Biochemist: Which surface of the target does this nanobody cover? The target is a NifB/NifX family molybdenum-iron cluster-binding protein from Fundidesulfovibrio, or possibly one domain of it.

Target sequence: MRSKRVLIPLYRDEVAPRFDLASAALVAVVTPGEEAIPTTDFLLPQPSAEGVCDLVLQKDVDVVICGAIEEEYYHYLRWKRVEVLDNVAAPARVALERFAKGALRAGDILFAKGGSDAR

Starting nanobody: DVQLVESGGGLVNPGGSLRLSCAASGRTSSVNVVGWFRQAPGKEREFVVAIAGDRILNDAVSLEGRFTISRDNAKNTVYLQINSLRPEDTAVYYCASAQFVSVDNYGDPSSYDYWGQGTLVTVSS

Co-folded model of the target and the binder:
Amino acid sequence: MRSKRVLIPLYRDEVAPRFDLASAALVAVVTPGEEAIPTTDFLLPQPSAEGVCDLVLQKDVDVVICGAIEEEYYHYLRWKRVEVLDNVAAPARVALERFAKGALRAGDILFAKGGSDAR
Amino acid sequence: DVQLVESGGGLVNPGGSLRLSCAASGRTSSVNVVGWFRQAPGKEREFVVAIAGDRILNDAVSLEGRFTISRDNAKNTVYLQINSLRPEDTAVYYCASAQFVSVDNYGDPSSYDYWGQGTLVTVSS
């Protein structure tokens, strides 16, 4: 059984809209057939695309789920054999769960409408 | 490599104050998080406070308000101001650094890659 390590740059509890401005990222271990998805949040004290890329490599990340990413860094990650699902707008946990089901696509917008009464 | 050197320890009366310094040298671009730990004789190493960018990472020791961390990036130096010193503050104080720490584990010494040699603070009884 092969796990995948997934990194999501964060803005609060959401996928960060910009890859280069995230001040935190989660790293998750997604294992086929397992419902639980263990995650660890890391601080990115100097937000930068370079910092995110360094964390990706340091943690042996297989997949990045992110918002907007500059082409230079997209190609860098792909050159390092890291899958990139970019332009995702979603709560980070929702994106992660959709990825685990094999249903997440680049460009997905996954904000729930049923929560509008939570004001 | 990163080298961390603490200074500012010494003997002080109860109620006194000390400012500890942690000077970083070497590959300082990887000194993104600096934490202060302390170890009293016969006790486990205890997290005091850390700083990550402009974010202060506190616990119960630092939240008493007697410990203030600050950073001077131009000098690659982090300071720990300790006020209202008590005999139970007697310990060796260590600084430690890491490029990344977890929000859940930043108080765990194993989260830090580089360590100073420590500086002794003794508060007389």
């Amino acid at each position: 059984m092969r796990s995948k390590r997934v990194l999501i740059p964060l803005y609060r509890d959401e996928v960060a809209p910009r890859f280069d401005l995230a001040s935190a990222a989660l790293v998750a271990v997604v294992t086929p057939g397992e419902e639980a998805i263990p995650t660890t949040d890391f601080l990115l004290p100097q937000p930068s695309a370079e910092g995110v890329c360094d964390l990706v490599l340091q943690k042996d990340v297989d997949v990045v789920i992110c918002g907007a990413i500059e082409e230079e860094y997209y190609h860098y990650l792909r050159w390092k054999r890291v899958e990139v699902l970019d332009n995702v707008a979603a709560p980070a946990r929702v994106a992660l769960e959709r990825f685990a089901k094999g249903a997440l696509r680049a460009g997905d917008i996954l904000f729930a409408k049923g929560g509008s009464d939570a004001r | 490599d990163v080298q961390l050197v603490e200074s500012g320890g010494g003997l002080v009366n109860p109620g006194g104050s000390l400012r500890l310094s942690c000077a970083a040298s070497g590959r300082t671009s990887s000194v993104n998080v600096v934490g202060w730990f302390r170890q009293a004789p016969g006790k486990e190493r205890e997290f005091v406070v850390a700083i990550a960018g402009d974010r202060i990472l506190n616990d119960a020791v630092s939240l008493e308000g007697r410990f203030t961390i600050s950073r001077d990036n131009a000098k690659n130096t982090v300071y720990l101001q300790i006020n209202s010193l008590r005999p139970e503050d007697t310990a060796v104080y260590y600084c430690a650094s890491a490029q990344f720490v977890s929000v859940d584990n930043y108080g765990d010494p194993s989260s830090y890659d580089y360590w100073g040699q420590g500086t002794l603070v003794t508060v007389s009884s």

Structural biologist: It covers a strand, the loop after it and a neighboring helix. Every structure and outcome here comes from computation rather than from experiment. Numbering runs sequentially along each chain, with no antibody scheme.

The binder's CDR3 loop makes backbone hydrogen bonds with target Asp41 and Leu43 on the strand, and its Phe100 reaches the helix. Binder Asn32 in CDR1 and Ala52 in CDR2 meet Pro45 in the target's loop.

Biochemist: Take serine 102 to aspartate, valine 103 to arginine and aspartate 108 to proline, all in CDR3. Ser102 and Val103 both hydrogen-bond to the backbone of target Asp41. The serine also touches target Phe42, the valine Asp41 and Leu43, while Asp108 has no stable contact. Does recognition improve?

Structural biologist: Yes, predicted recognition improves greatly, and this becomes the baseline. Arg103 keeps valine's contacts and adds a salt bridge to target Asp41. Asp102 now rests on target Thr40, binder Val101 gains packing against target Leu43, and Pro108 stays unengaged. The salt bridge is a plausible cause, but the three mutations come together.

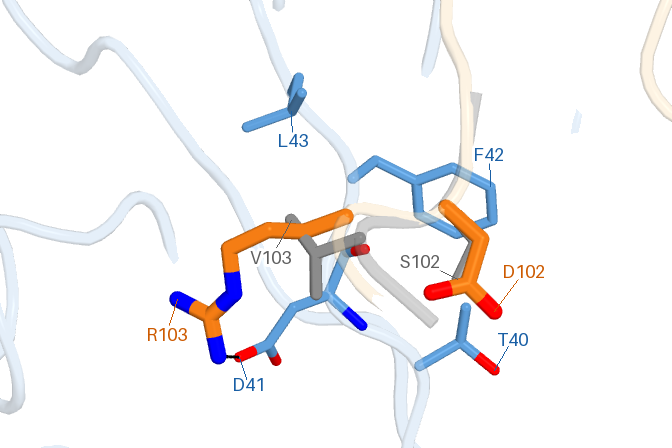
Valine 103 to arginine and serine 102 to aspartate beside target Thr40 through Leu43, with old side chains gray, new ones orange and target residues blue. Throughout, dashed lines are the polar contacts of just the one model drawn; the text counts only contacts that most of the models share.

Biochemist: How would you classify arginine 103 to phenylalanine, at the residue that pairs with target Asp41 and lies against Leu43?

Structural biologist: Strongly detrimental to predicted affinity. No reliable binding arrangement emerges. An aromatic ring cannot replace the salt bridge, and may also fit poorly along the strand.

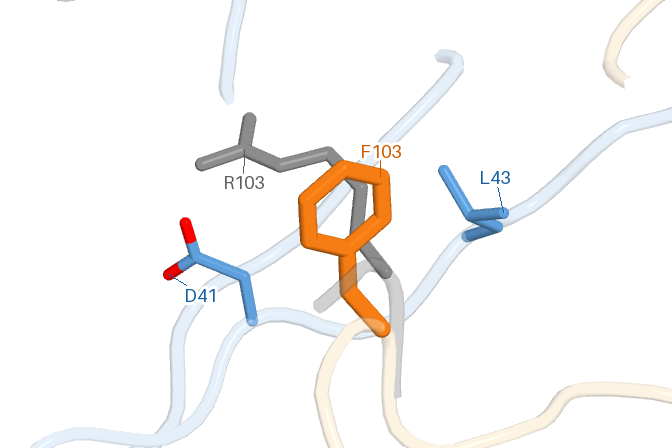
Arginine 103 to phenylalanine, with target Asp41 and Leu43.

Biochemist: What do you expect from alanine 98 to isoleucine? That CDR3 alanine has no lasting target contact.

Structural biologist: Binding is likely improved, and the mutation is carried forward. Ile98 has no lasting contact either, though binder Gln99 gains a hydrogen bond to target Gln58. The larger, branched side chain may help indirectly by steadying the loop.

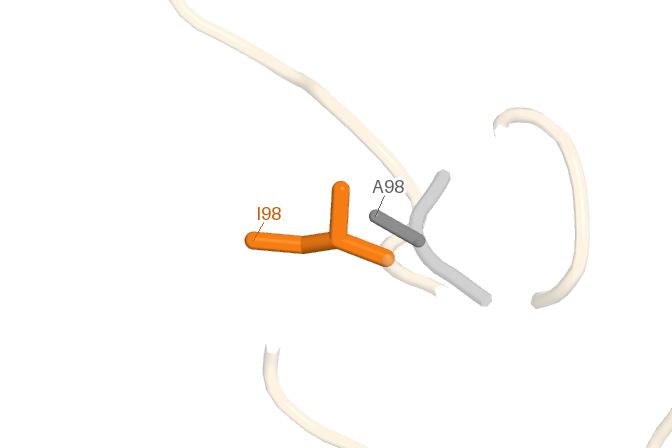
Alanine 98 to isoleucine, with no target residue near enough to draw.

Biochemist: Does phenylalanine 100 to leucine strengthen or weaken binding? The ring sits against target Leu44, Asp54, Leu55 and Gln58.

Structural biologist: It is predicted to weaken it sharply, and the binder's placement becomes uncertain. Leucine is hydrophobic too, so this patch probably needs the ring's size and flat shape.

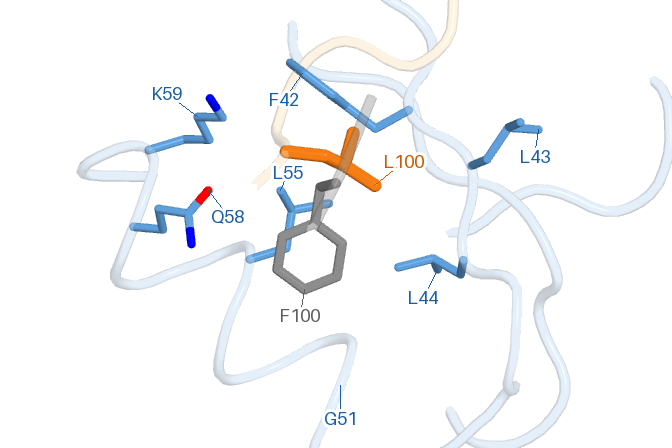
Phenylalanine 100 to leucine, overlaid on the earlier pose near target Leu44, Leu55 and Gln58.

Biochemist: Does aspartate 102 to lysine, at the contact with target Thr40, improve recognition?

Structural biologist: No, modelled recognition is much worse. Lys102 touches target Thr40 and Phe42, and binder Asp104 no longer sits close to the like charge of target Asp41. Neither change explains the loss, though the charge reversal itself may be unfavorable.

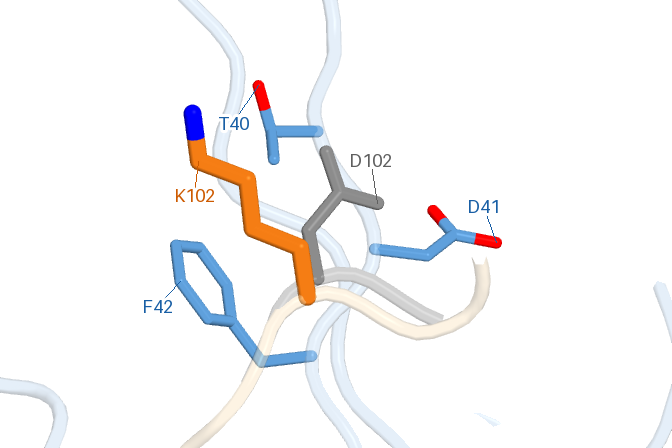
Aspartate 102 to lysine, with target Thr40, Asp41 and Phe42.

Biochemist: How do you class glycine 53 to glutamate and arginine 55 to phenylalanine in CDR2, with aspartate 102 to isoleucine? The old residues respectively graze target Pro45, graze Leu43 and rest on Thr40.

Structural biologist: As very detrimental to computed affinity, with no dependable pose to inspect. Losing Asp102 could contribute, given the lysine result, but so could either CDR2 mutation.

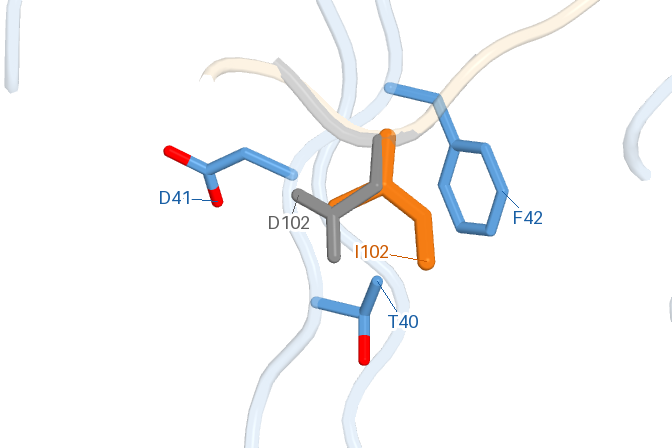
Aspartate 102 to isoleucine, with target Thr40, Asp41 and Phe42.

Biochemist: What is expected of glycine 53 to arginine, phenylalanine 100 to valine and valine 101 to tyrosine? Gly53 brushes target Pro45, Phe100 covers the helix, and Val101 pairs its backbone with target Leu43.

Structural biologist: Binding is likely far below the baseline, and the complex is poorly defined. Valine is even smaller than leucine, so losing the ring at 100 may be enough.

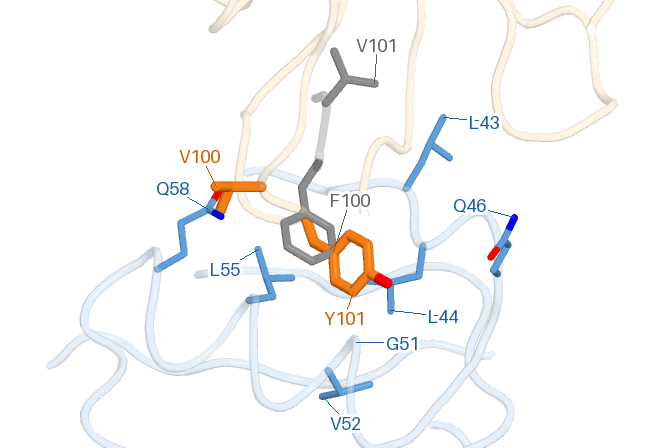
Valine 101 to tyrosine and phenylalanine 100 to valine, overlaid on the earlier pose near target Leu43, Leu44 and Leu55.

Biochemist: Consider phenylalanine 100 to isoleucine, arginine 103 to lysine and aspartate 104 to histidine. These change the helix contact, the salt bridge and the acid near target Asp41. Stronger or weaker?

Structural biologist: Predicted to be much weaker, without a trustworthy pose. Keeping a positive charge at 103 and removing the acid are insufficient here. I suspect the missing ring, and lysine's own effect remains unknown.

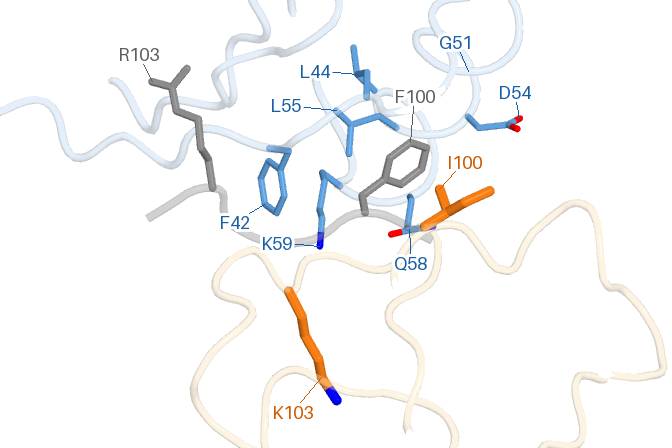
Phenylalanine 100 to isoleucine and arginine 103 to lysine, overlaid on the earlier pose near target Phe42, Leu44 and Leu55.

Biochemist: Does recognition improve with aspartate 102 to serine, arginine 103 to valine and aspartate 104 to serine? Asp102 meets target Thr40, and the other two face target Asp41.

Structural biologist: No, predicted recognition falls steeply. Val103 keeps the backbone bond and packing but has no salt bridge, Ser102 only skims the strand, and Ser104 makes no stable contact. Positions 102 and 103 are back to their starting residues while Pro108 remains, which suggests the aspartate and arginine matter, although the mutation at 104 clouds the comparison.

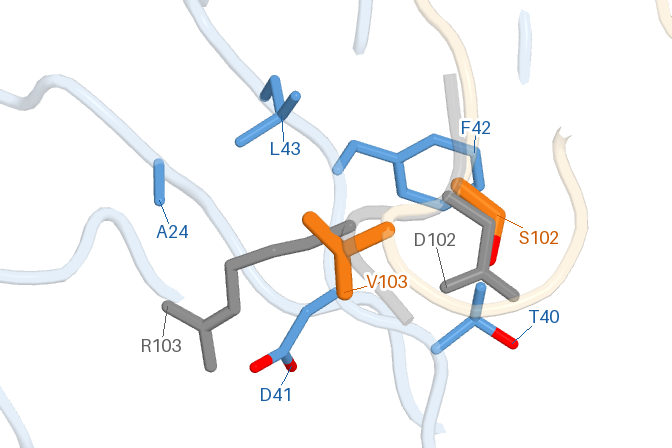
Arginine 103 to valine and aspartate 102 to serine, with target Thr40 through Leu43.

Biochemist: How would you classify glycine 53 to phenylalanine, arginine 103 to tyrosine and aspartate 104 to glutamate? The glycine grazes target Pro45, and both charged residues lie by target Asp41.

Structural biologist: Severely detrimental in the prediction, with the binder's position unresolved. As with phenylalanine, an aromatic residue at 103 forfeits the charge pair, which is probably part of the cost.

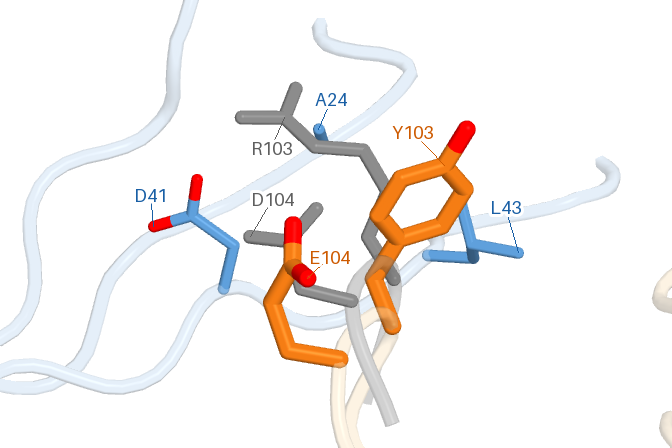
Arginine 103 to tyrosine and aspartate 104 to glutamate, with target Ala24, Asp41 and Leu43.

Biochemist: What is the expected outcome of alanine 52 to phenylalanine, where CDR2 rests on target Pro45?

Structural biologist: Binding is likely much impaired. Phe52 spreads over target Leu43, Leu44 and Pro45, while binder Leu57 loses its contact with Leu43. The ring may crowd a place that suits a small residue, so touching more of the target need not help.

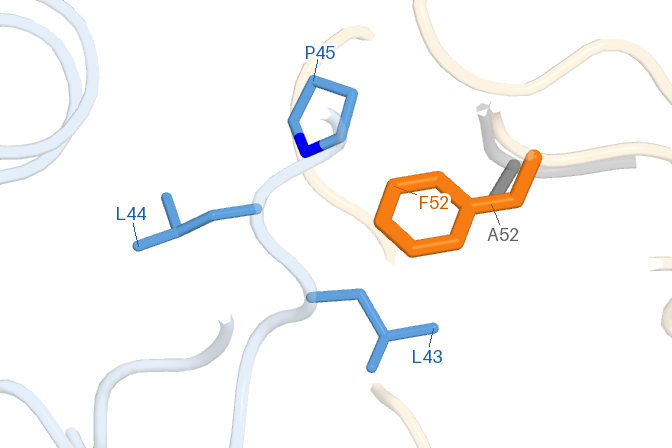
Alanine 52 to phenylalanine, with target Leu43, Leu44 and Pro45.

Biochemist: Do valine 101 to isoleucine, aspartate 102 to tyrosine and aspartate 104 to leucine strengthen or weaken binding? The old residues lie by target Leu43, Thr40 and Asp41, respectively.

Structural biologist: They are predicted to weaken it greatly, leaving no convincing pose. Trading two acids for bulkier, less polar residues might disturb the stretch that pairs with the strand.

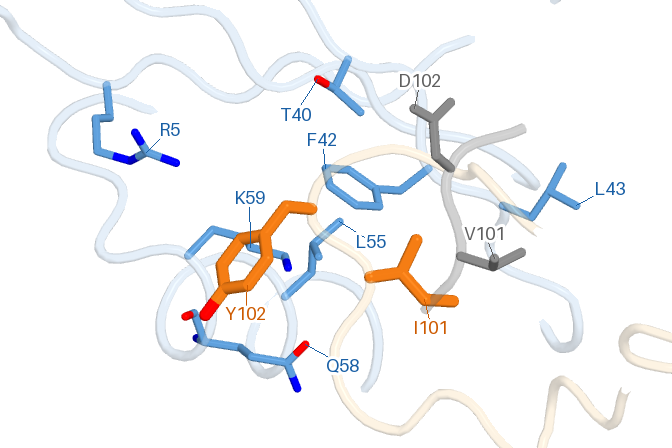
Valine 101 to isoleucine and aspartate 102 to tyrosine, overlaid on the earlier pose near target Thr40, Phe42 and Leu43.

Biochemist: At those same strand contacts, do valine 101 to tryptophan, aspartate 102 to leucine and aspartate 104 to tyrosine improve recognition?

Structural biologist: No, computed recognition is far poorer, and the contacts cannot be trusted. Added hydrophobic bulk along this stretch again seems unhelpful, though no single mutation can be blamed.

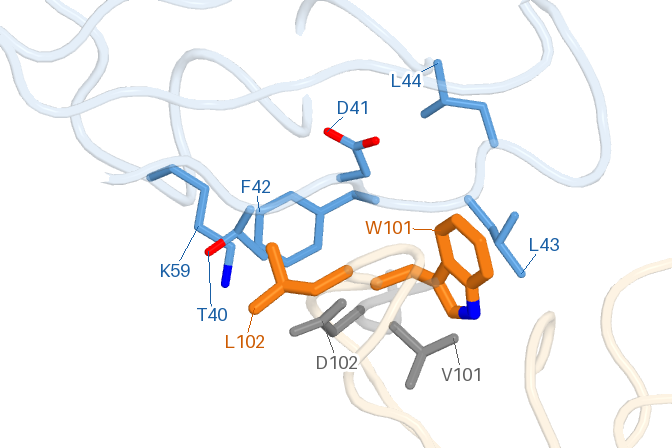
Valine 101 to tryptophan and aspartate 102 to leucine, overlaid on the earlier pose near target Thr40 through Leu44.

Biochemist: How do you class asparagine 32 to methionine, arginine 55 to serine and leucine 57 to glutamate? Asn32 lies against target Pro45, and Leu57 against target Leu43, which Arg55 just brushes.

Structural biologist: As detrimental to predicted affinity, though less drastically. Met32 only grazes target Pro45, Ser55 disengages, and Glu57 still meets target Leu43. Binder Val31 and Val33 pick up Pro45, with Val31 also reaching target Gln46, and binder Asp104 leaves target Asp41. However, binder Ala52 loses Pro45 and Gln99 loses its bond to target Gln58. Placing a charge against a leucine may add to the cost of this rearrangement.

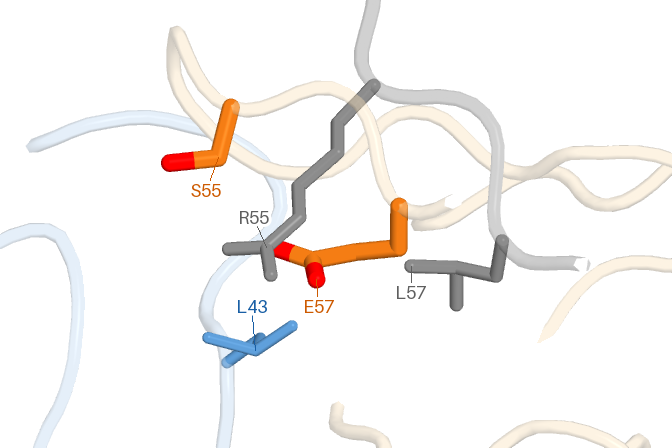
Leucine 57 to glutamate and arginine 55 to serine, with target Leu43.

Biochemist: What do you expect from valine 33 to glutamine, arginine 55 to leucine and phenylalanine 100 to methionine? Val33, in CDR1, skims target Pro45, Arg55 skims target Leu43, and Phe100 covers the helix.

Structural biologist: Binding is likely far worse than the baseline, with no settled pose. Flexible methionine may be another poor substitute for the ring, although it is not changed alone.

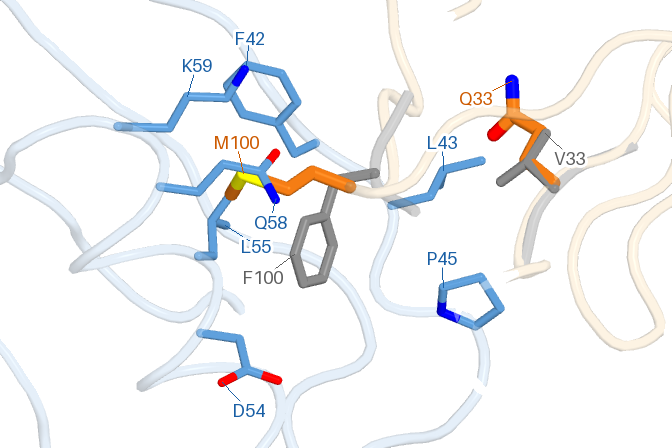
Phenylalanine 100 to methionine and valine 33 to glutamine, overlaid on the earlier pose near target Pro45, Leu55 and Gln58.

Biochemist: Is binding stronger or weaker with arginine 55 to tyrosine, valine 101 to asparagine and arginine 103 to glutamine? All three old residues touch target Leu43, Arg55 only lightly, and Arg103 also pairs with target Asp41.

Structural biologist: It is predicted to be much weaker, and the docking is uncertain. Glutamine lacks the charge for a salt bridge and asparagine puts a polar group beside leucine, so either could contribute.

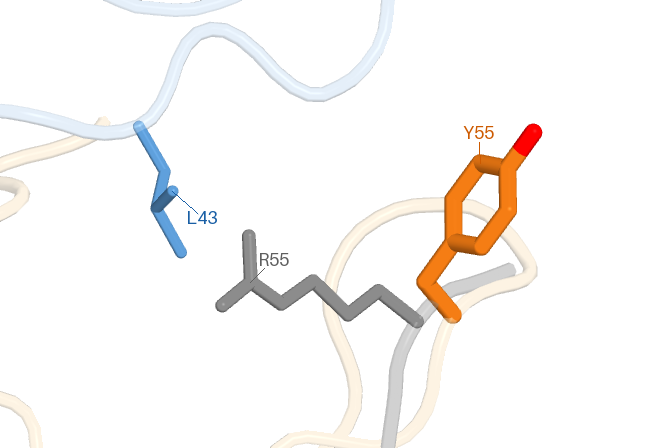
Arginine 55 to tyrosine, overlaid on the earlier pose near target Leu43.

Biochemist: Does recognition improve with asparagine 32 to glutamine, arginine 55 to glutamine and valine 101 to leucine? Asn32 meets target Pro45, Arg55 grazes target Leu43, and Val101 both packs against that leucine and bonds to its backbone.

Structural biologist: Yes, predicted recognition improves, making this the baseline. Gln32 touches target Pro45 and Gln46, Gln55 still grazes Leu43, and Leu101 keeps the backbone bond. Binder residues 57 and 101 lose their packing on Leu43, and Gln99 its bond to target Gln58. The longer reach at 32 may help, but the contacts do not clearly explain the gain.

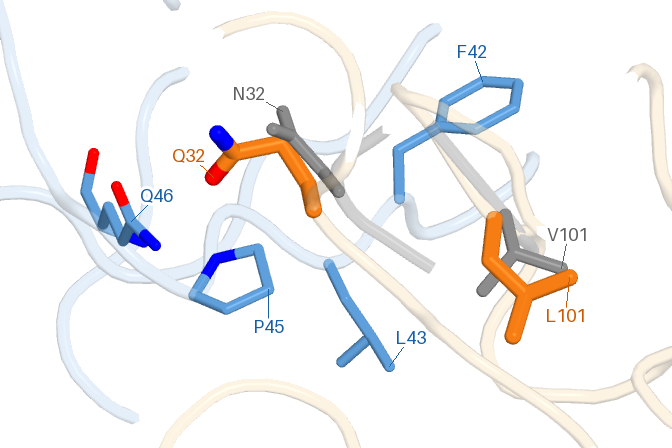
Valine 101 to leucine and asparagine 32 to glutamine, with target Phe42, Leu43, Pro45 and Gln46.

Biochemist: How would you classify phenylalanine 100 to lysine, leucine 101 to tyrosine and arginine 103 to leucine? Phe100 now touches target Phe42 and Gly51 as well as its earlier partners, Leu101 bonds to target Leu43, and Arg103 pairs with target Asp41.

Structural biologist: Highly detrimental to modelled affinity, with no credible pose. Putting a charge into a largely hydrophobic patch while removing the salt bridge probably undermines both anchors.

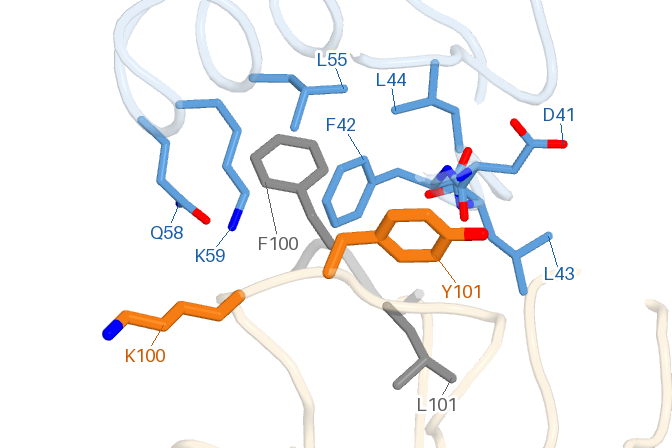
Phenylalanine 100 to lysine and leucine 101 to tyrosine, overlaid on the earlier pose near target Phe42, Leu43 and Leu55.

Biochemist: Which design comes out best overall?

Structural biologist: The one carrying Gln32, Gln55, Ile98, Leu101, Asp102, Arg103 and Pro108. Its interface is modelled with confidence, and its predicted binding is far better than the starting nanobody's.

Final sequence: DVQLVESGGGLVNPGGSLRLSCAASGRTSSVQVVGWFRQAPGKEREFVVAIAGDQILNDAVSLEGRFTISRDNAKNTVYLQINSLRPEDTAVYYCASIQFLDRDNYGPPSSYDYWGQGTLVTVSS

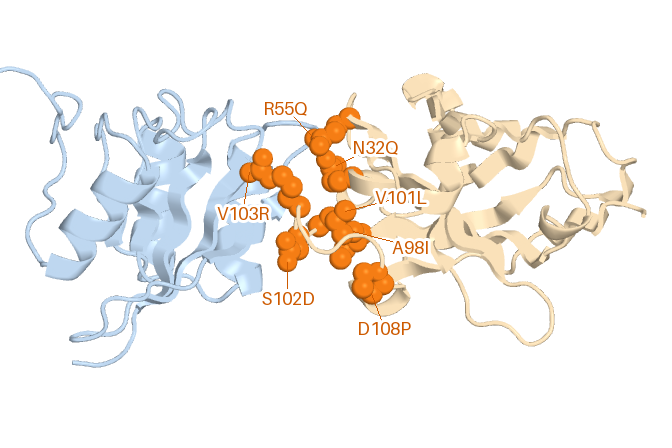
The final complex, with the target pale blue, the binder pale orange and side chains that differ from the start as orange spheres.

Biochemist: So what does this target want from a binder?

Structural biologist: The predictions favor a CDR3 whose backbone pairs with target Leu43 and Asp41 through positions 101 and 103. They favor phenylalanine at 100, between strand and helix, and arginine at 103 for the salt bridge. Between those, they prefer valine or leucine at 101 and aspartate at 102. Near target Pro45, they favor a small alanine at 52, and the best design has glutamine at 32. Isoleucine at 98 seems to help indirectly.

They argue against replacing the ring at 100, removing the charge at 103, or putting lysine at 102 or phenylalanine at 52. Aromatics at 101 and hydrophobic residues at 102 also fare poorly, though only in combinations. Even binder Asp104, despite its like charge near target Asp41, is never replaced in a variant predicted to bind better.